A methionine on one of the target's helices offers its flexible, oily side chain at the heart of this site, with small alanines beside it and charged residues farther out. The target is a putative Fis-like DNA-binding protein from Betaproteobacteria, and the binder is a nanobody.

Target sequence: MKTIPIAESVRANLQKYLDDLQGIPPTNLHAMLMAAVEKPLLEFVLERTGNNQSLASQWLGIHRNTLRKKMQEQDLLL

Starting nanobody: QVQLVESGGGLVQPGGSLRLSCAASRSISGFLSSGWYRQAPGKERESVASHIGRNLKIYADSVKGRFTISRDNAKNTVYLQMNSLKPEDTAVYYCTTLPSLDSSLSWGQGTQVTVSS

The predicted pose of the binder on its target:
């Protein structure tokens, strides 16, 4: 299995986004990137912990209340 | 690939309100971002509001407190509620969506908002 360098992926995707803006200055890069990477992080950990939020929060190193808030923000709660 | 159709623009007096709608051709549930831009005559297109993830919203300083972006996943629609409208809000308003960072930004065709003093 081949891994993709994270820095290269970030640069390429952000460059494409800037190209799509066609010269309009971006105003949301930090928030957009953080949201884009956080969802797959949460999905990965939840999958591996069998949707056990207490265990997932321990793997992530965040409080369970924080995890629940982030899951809600990413549409990962039922 | 996502088709976007704006509606709800029109002529309104200063202090009035309008609600813009942006209907998407497919589900926007889970989309990374949606947004509204505007372009006034003789000016460059500028960001008005962004909706990132489920609940994060970013506004241009000039509209903060007067405009509200929202998303209705059941209707595949993004809204811009515009209150306390001013003549300087006169512009063509464009809707955008971005499913993920590795996808292309989609633009609507625009809807005209005119605030006449």
């Amino acid at each position: 299995m081949k891994t993709i360098p994270i820095a290269e992926s970030v640069r390429a995707n952000l460059q494409k986004y800037l190209d799509d803006l066609q010269g309009i200055p971006p105003t949301n890069l930090h928030a957009m990137l953080m949201a884009a990477v956080e969802k797959p992080l949460l999905e990965f950990v939840l999958e591996r912990t069998g949707n056990n939020q207490s265990l997932a929060s321990q793997w992530l190193g965040i409080h369970r209340n924080t995890l629940r808030k982030k899951m809600q923000e990413q549409d990962l709660l039922l | 690939q996502v088709q976007l159709v704006e509606s709800g623009g029109g002529l309104v007096q200063p202090g009035g309100s309008l609600r813009l709608s942006c209907a998407a051709s497919r589900s926007i549930s889970g989309f990374l971002s949606s947004g509204w831009y505007r372009q006034a005559p003789g000016k460059e297109r500028e960001s008005v509001a962004s909706h990132i993830g489920r609940n994060l919203k970013i506004y241009a300083d000039s509209v903060k407190g007067r405009f509200t972006i929202s998303r209705d996943n059941a209707k595949n629609t993004v809204y811009l509620q515009m209150n306390s409208l001013k003549p300087e809000d006169t512009a063509v308003y464009y809707c955008t969506t971005l499913p993920s960072l590795d996808s292309s930004l989609s633009w609507g065709q625009g809807t005209q908002v005119t605030v006449s003093s």

Numbering runs sequentially along each chain, without an antibody scheme. All structures and binding effects here are computed, and only experiments could confirm them.

At the start, binder Leu32, Ile52 and Leu98, one from each binding loop (CDR1 to CDR3), surround target Met32. This design is the running best until a mutant improves on it, and only then are replacements carried forward.

What happens with I52K in CDR2 and L101W in CDR3?

Result: Predicted affinity decreases sharply, and no reliable binding pose emerges. Binder Ile52 ordinarily rests on target Ala31 and Met32, and binder Leu101 on target Asn13, Leu14 and Ala36. A buried charge, an oversized ring or both could be responsible.

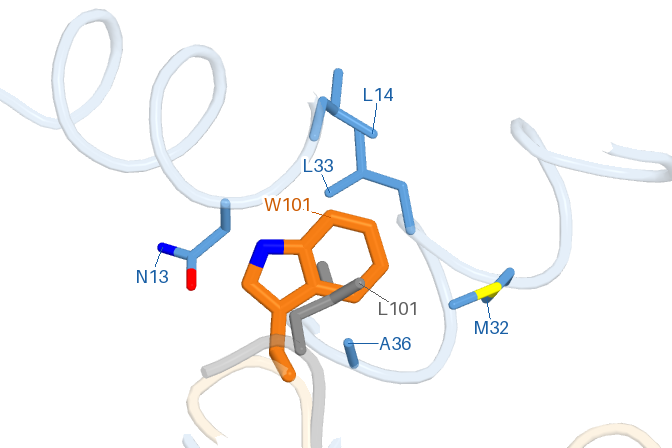
L101W near target Asn13, Leu14, Met32, Leu33 and Ala36, with the old side chain gray, the new one orange and target residues blue. In every panel, a dashed line is a polar contact in that particular model; some don't hold up in repeat predictions, and the text doesn't count them.

How do S50T and I58A in CDR2 fare with S104T in CDR3?

Result: Predicted affinity is about unchanged. Binder Thr104 keeps a hydroxyl and the hydrogen bond to target Lys16. Binder Thr50 and Ala58 only graze target Asn28, suggesting that the isoleucine's packing there is dispensable.

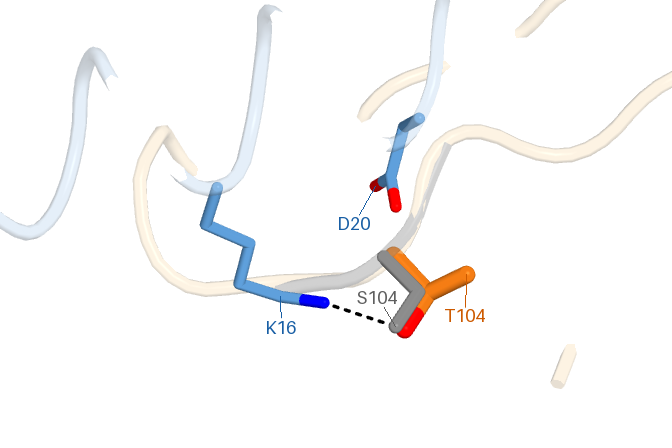
S104T beside target Lys16 and Asp20.

Suppose tyrosines enter CDR1 and CDR3 as G30Y, L98Y and S103Y?

Result: A large decrease in predicted affinity follows, with no dependable pose. Of the original residues, only binder Leu98 packs firmly, against target Tyr17 and Met32. Crowding there is plausible, though the replacements cannot be separated.

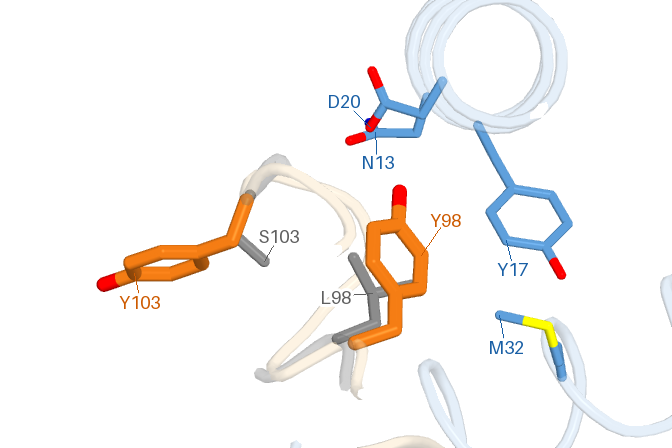
L98Y and S103Y with target Asn13, Tyr17, Asp20 and Met32.

What about G30D together with I58P?

Result: Predicted affinity holds steady. Binder Pro58 lies against target Asn28 as isoleucine does, and binder Asp30 merely brushes target Lys39, forming no salt bridge despite their opposite charges.

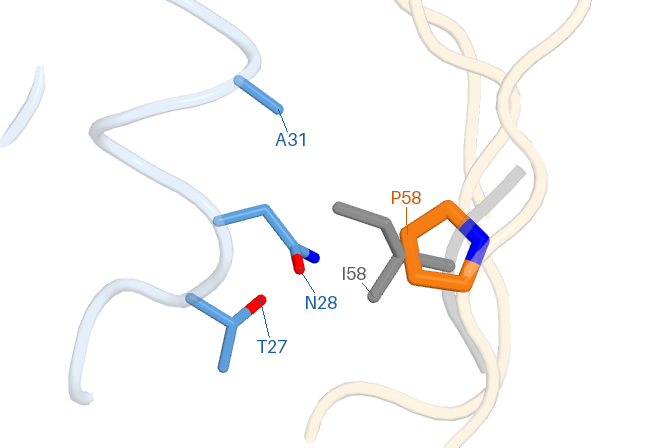
I58P beside target Thr27, Asn28 and Ala31.

What do L32Q in CDR1 and S104L in CDR3 bring?

Result: Predicted affinity decreases steeply, and the nanobody cannot be placed with confidence. Binder Leu32 normally covers target Met32, Ala35 and Ala36, a nonpolar patch that probably suits an amide poorly. S104L also removes the hydroxyl that bonds to target Lys16.

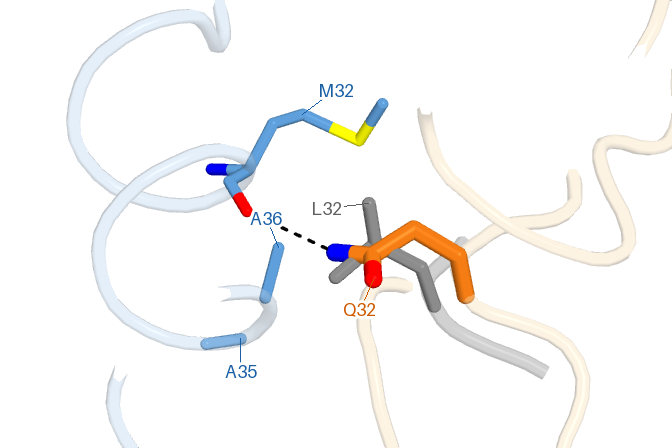
L32Q against target Met32, Ala35 and Ala36.

How does a mutant carrying I52L, L98D and L105N behave?

Result: Its predicted affinity decreases greatly, leaving no trustworthy pose. In the running best, the CDR3 leucines at 98 and 105 both lean on target Tyr17. Making them polar likely sacrifices that hydrophobic cover, and the altered branching at binder position 52 may contribute.

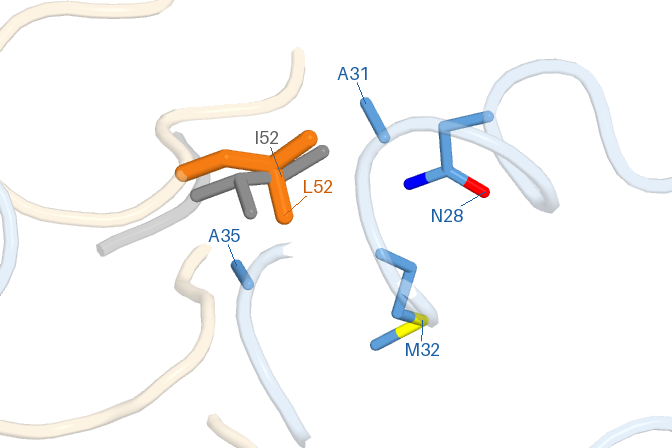
I52L among target Asn28, Ala31, Met32 and Ala35.

What if neighbours in CDR3 change, as S103L and S104D?

Result: There is little change in predicted affinity. Binder Asp104 forms a salt bridge with target Lys16 but sits near negatively charged target Asp20, so attraction and repulsion may cancel. Binder Leu103 hardly reaches either.

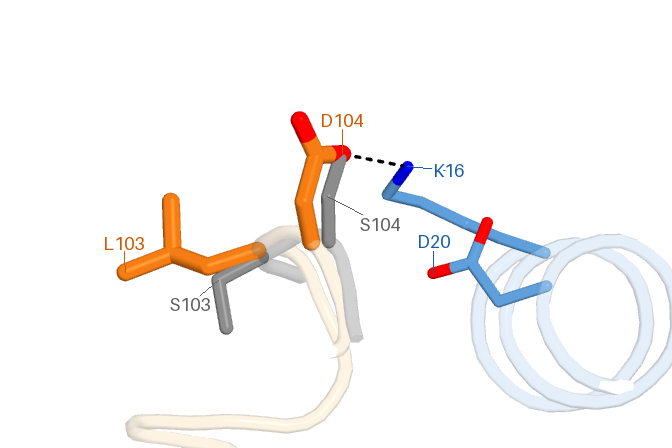
S104D and S103L beside target Lys16 and Asp20.

Where do R54S in CDR2 and P99L in CDR3 lead?

Result: Predicted affinity stays level. Binder position 54 gives up its salt bridge to target Asp75 and hydrogen bonds to target Gln72 and Glu73, while position 99 makes no lasting contact. Gains elsewhere, including binder Leu101 against target Tyr17, may compensate.

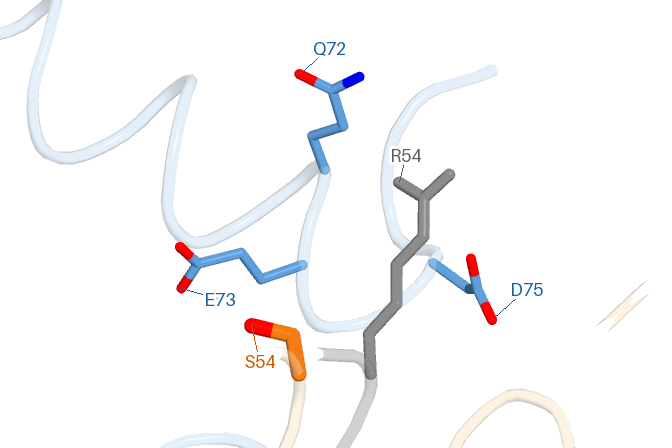
R54S near target Gln72, Glu73 and Asp75.

And I52V with R54Y, both in CDR2?

Result: Predicted affinity remains much the same. Binder Val52, branched like isoleucine, preserves the packing on target Ala31 and Met32. Binder Tyr54 rests on target Glu73, and the arginine's salt bridge again appears expendable.

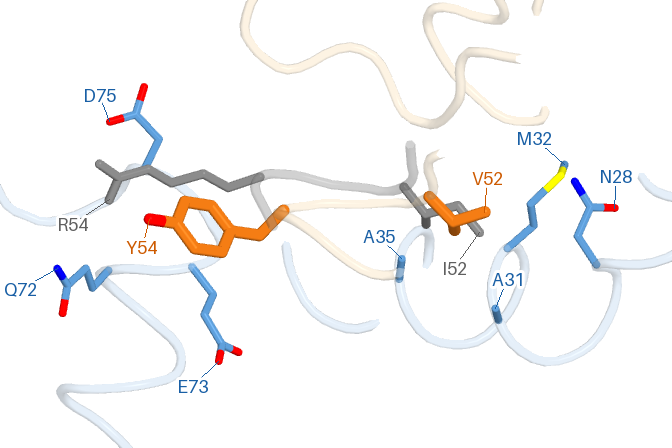
I52V and R54Y with target Asn28, Ala31, Met32, Ala35, Gln72, Glu73 and Asp75.

What comes of asparagines in CDR1 and CDR3, through S33N, S103N and S104N?

Result: No clear shift in predicted affinity appears. Binder Asn104 hydrogen-bonds to target Asp20 in place of Lys16, which now bonds to the backbone of binder Asn103. With binder Asn33 only skimming the surface, this looks like an even exchange.

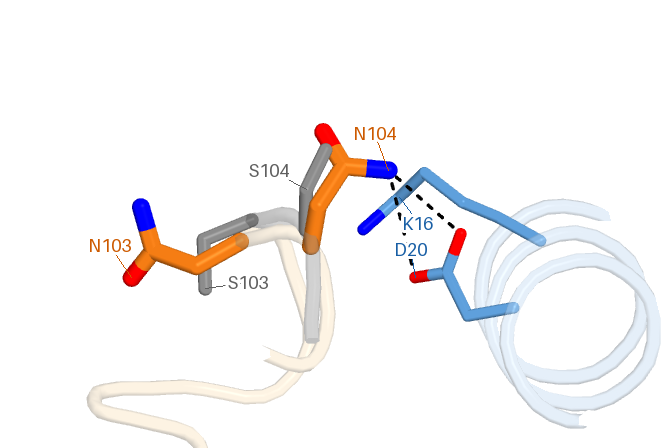
S104N and S103N beside target Lys16 and Asp20.

What happens when every loop changes, with L32K, G53F and L105F?

Result: Predicted affinity decreases severely, and no convincing pose remains. Lysine brings charge to the binder position facing target Met32, Ala35 and Ala36, a likely penalty. Either phenylalanine might also crowd the interface.

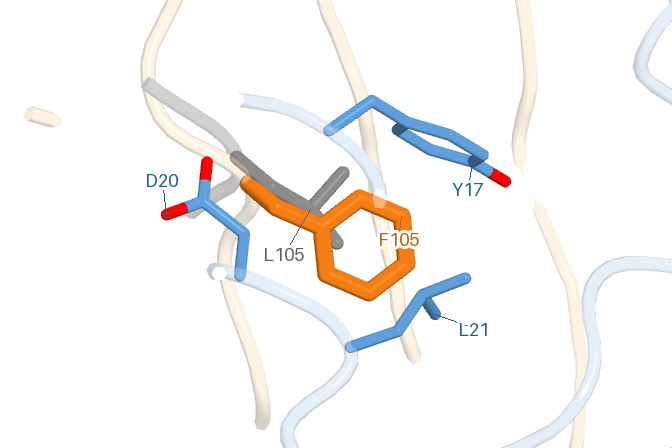
L105F near target Tyr17, Asp20 and Leu21.

How does S29R in CDR1 fare alongside G53I and I58Y in CDR2?

Result: Predicted affinity increases, and this mutant becomes the running best. Where serine has no steady contact, binder Arg29 forms a salt bridge with target Asp75 and hydrogen-bonds to the backbone of target Asp75 and Leu77. Binder Ile53 supplies a side chain that glycine lacks, packing against target Ala35, Glu73 and Gln74, while binder Tyr58 reaches target Ala31 as well as Asn28. The wider footprint probably helps, but no replacement can take sole credit.

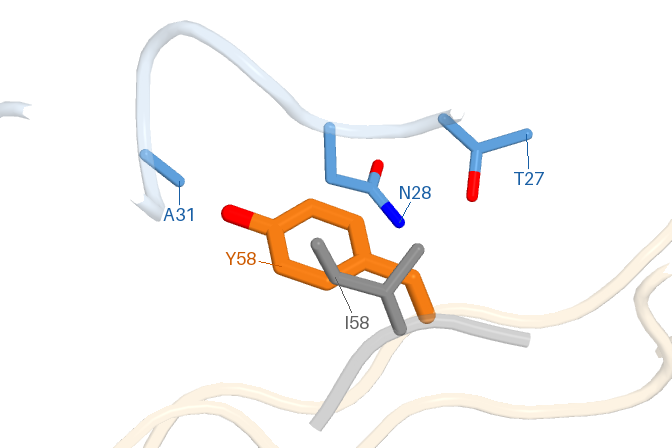
I58Y beside target Thr27, Asn28 and Ala31.

On this background, what do N55R in CDR2 and D102H in CDR3 do?

Result: They increase predicted affinity, and both join the running best. Binder Arg55 trades a hydrogen bond to target Glu73 for salt bridges with both Glu38 and Glu73, apparently outweighing the nearby positive charge of target Lys70. Binder His102 adds a backbone hydrogen bond to target Asn13, so either replacement may contribute.

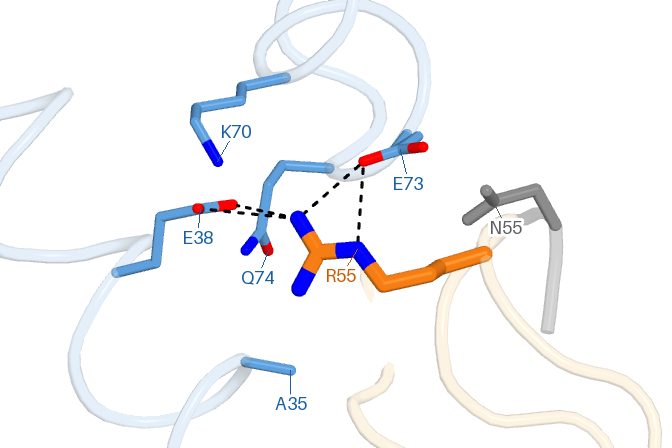
N55R among target Ala35, Glu38, Lys70, Glu73 and Gln74.

What if CDR1 takes glutamates, as G30E and L32E?

Result: Predicted affinity decreases drastically, without a credible pose. The backbone of binder Gly30 hydrogen-bonds to target Lys39 and Asp75 in the running best, and a side chain could disturb that. Binder Glu32 would also have to shed water to meet the nonpolar patch.

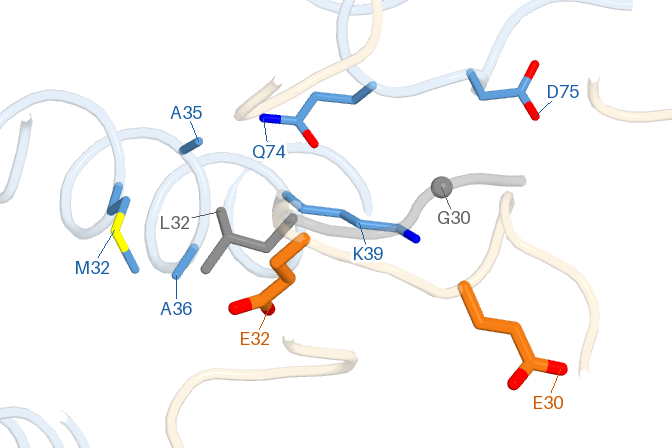
L32E and G30E with target Met32, Ala35, Ala36, Lys39, Gln74 and Asp75.

How about Y58Q in CDR2 with S104P in CDR3?

Result: An increase in predicted affinity carries both into the running best. The local contacts do not explain it, since binder Gln58 loosens the packing on target Thr27 and Asn28, and binder Pro104 loses the hydrogen bond to target Lys16. However, binder Leu98 and Leu101 gain packing on target Met32, and the latter's backbone bonds to target Lys16. Proline may hold the loop in a better-fitting shape.

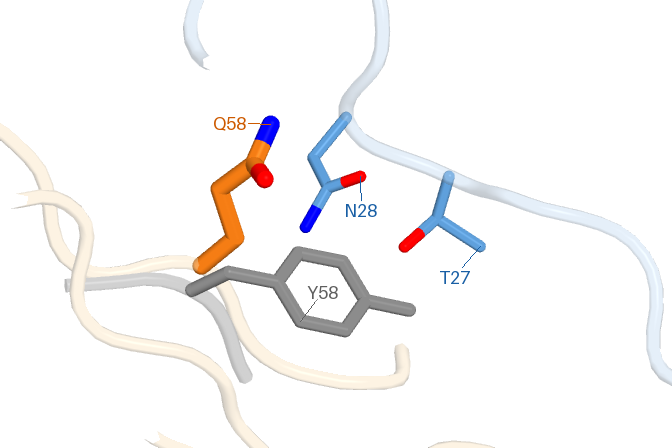
Y58Q beside target Thr27 and Asn28.

What follows from I52M and L56I in CDR2?

Result: Predicted affinity decreases sharply. Binder Met52 retains target Asn28 and Met32 but loses Ala31, while binder position 56 stays marginal. Binder Arg29 loses its bonds to the target backbone, and binder Gly30 its bond to target Asp75, so the changed shapes may shift how the nanobody sits.

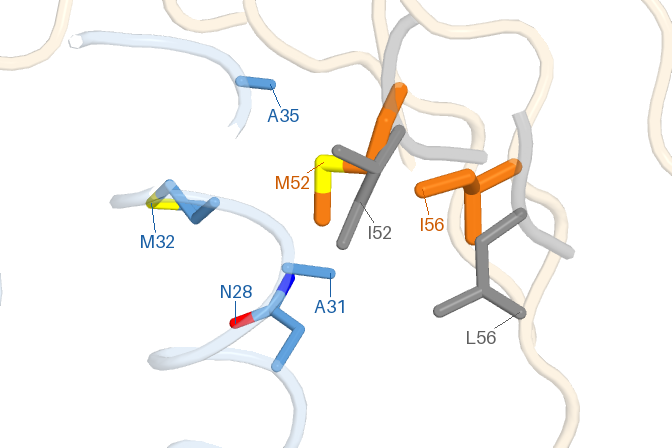
I52M and L56I with target Asn28, Ala31, Met32 and Ala35.

What is the effect of R54L paired with S103Q?

Result: Predicted affinity decreases. Both positions keep their backbone hydrogen bonds, but binder Leu54 cannot form a salt bridge with target Asp75. Earlier mutants tolerate losing that bridge, so the cost may lie in CDR1, where binder Arg29 and Gly30 again lose hydrogen bonds to the target's tail.

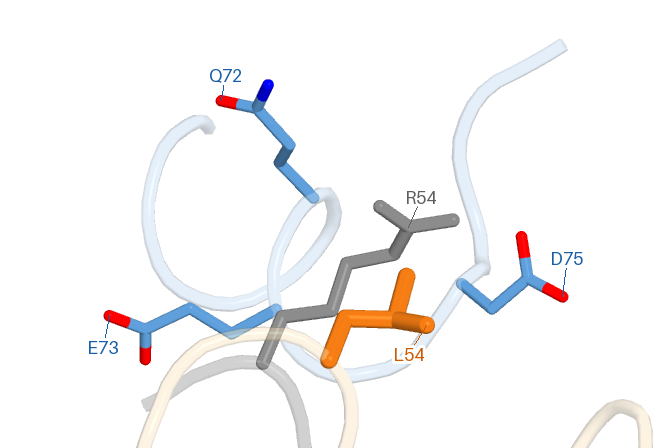
R54L near target Gln72, Glu73 and Asp75.

How do G30N, L32V and R55Y work together?

Result: The decrease in predicted affinity is large. The shorter binder Val32 touches target Met32 but no longer Ala35 or Ala36. Binder Tyr55 forfeits the salt bridges to target Glu38 and Glu73, and binder Asn30 lacks glycine's backbone bonds. Any of these losses could matter.

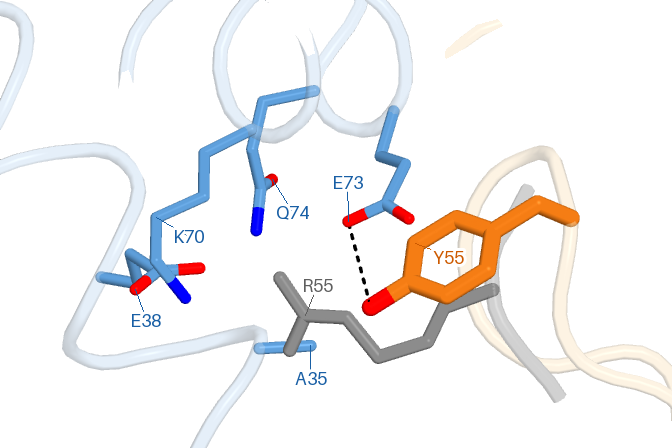
R55Y among target Ala35, Glu38, Lys70, Glu73 and Gln74.

What happens with I53N and L56A in CDR2?

Result: This mutant decreases predicted affinity. Binder Asn53 stays against target Glu73 but loses Ala35 and Gln74. Binder position 56 scarcely meets target Ala31 either way, making the lost isoleucine packing the likelier cause.

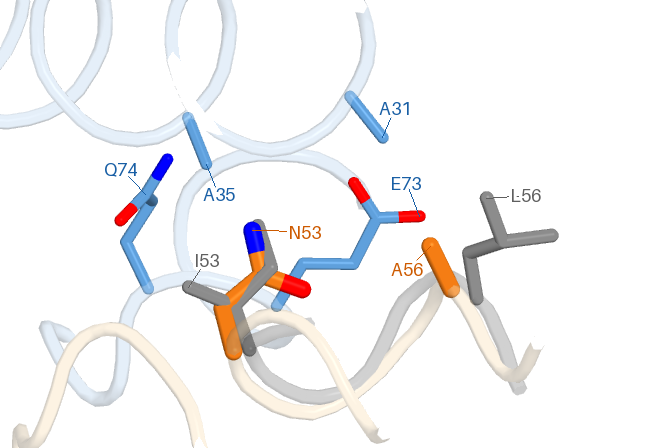
I53N and L56A with target Ala31, Ala35, Glu73 and Gln74.

The overall best carries S29R, G53I, N55R, I58Q, D102H and S104P relative to the start. Its predicted affinity is far higher, and its interface is modelled with confidence.

Final nanobody: QVQLVESGGGLVQPGGSLRLSCAASRSIRGFLSSGWYRQAPGKERESVASHIIRRLKQYADSVKGRFTISRDNAKNTVYLQMNSLKPEDTAVYYCTTLPSLHSPLSWGQGTQVTVSS

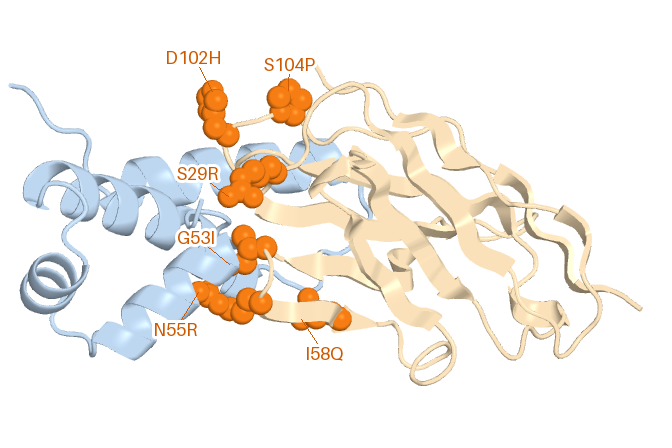
The final complex, with the target pale blue, the binder pale orange and side chains that differ from the start as orange spheres.

So what does this target want from a binder? The predictions favor a close-fitting aliphatic core, with binder Leu32, Ile52, Leu98 and Leu101 around target Met32 and binder Ile53 extending across target Ala35. Binder Leu105 covers target Leu21, while the nanobody's framework residues Tyr37, Arg45 and Trp107 meet target Ile24.

At the acidic edge they favor arginines, at binder positions 29 and 54 for target Asp75 and at 55 for target Glu38 and Glu73. Binder Gly30 and CDR3 contribute backbone hydrogen bonds, with proline a suitable choice at 104. Binder positions 58, 103 and 104 accept varied side chains.

The predictions argue against charged or polar residues in the core, bulky rings in place of its leucines, and changes that loosen CDR1 from the target's tail. Even hydrophobic swaps deserve care, since valine is tolerated at binder position 52 while the mutant with methionine fares much worse. Because every mutant combines replacements, these preferences for individual positions remain inferences.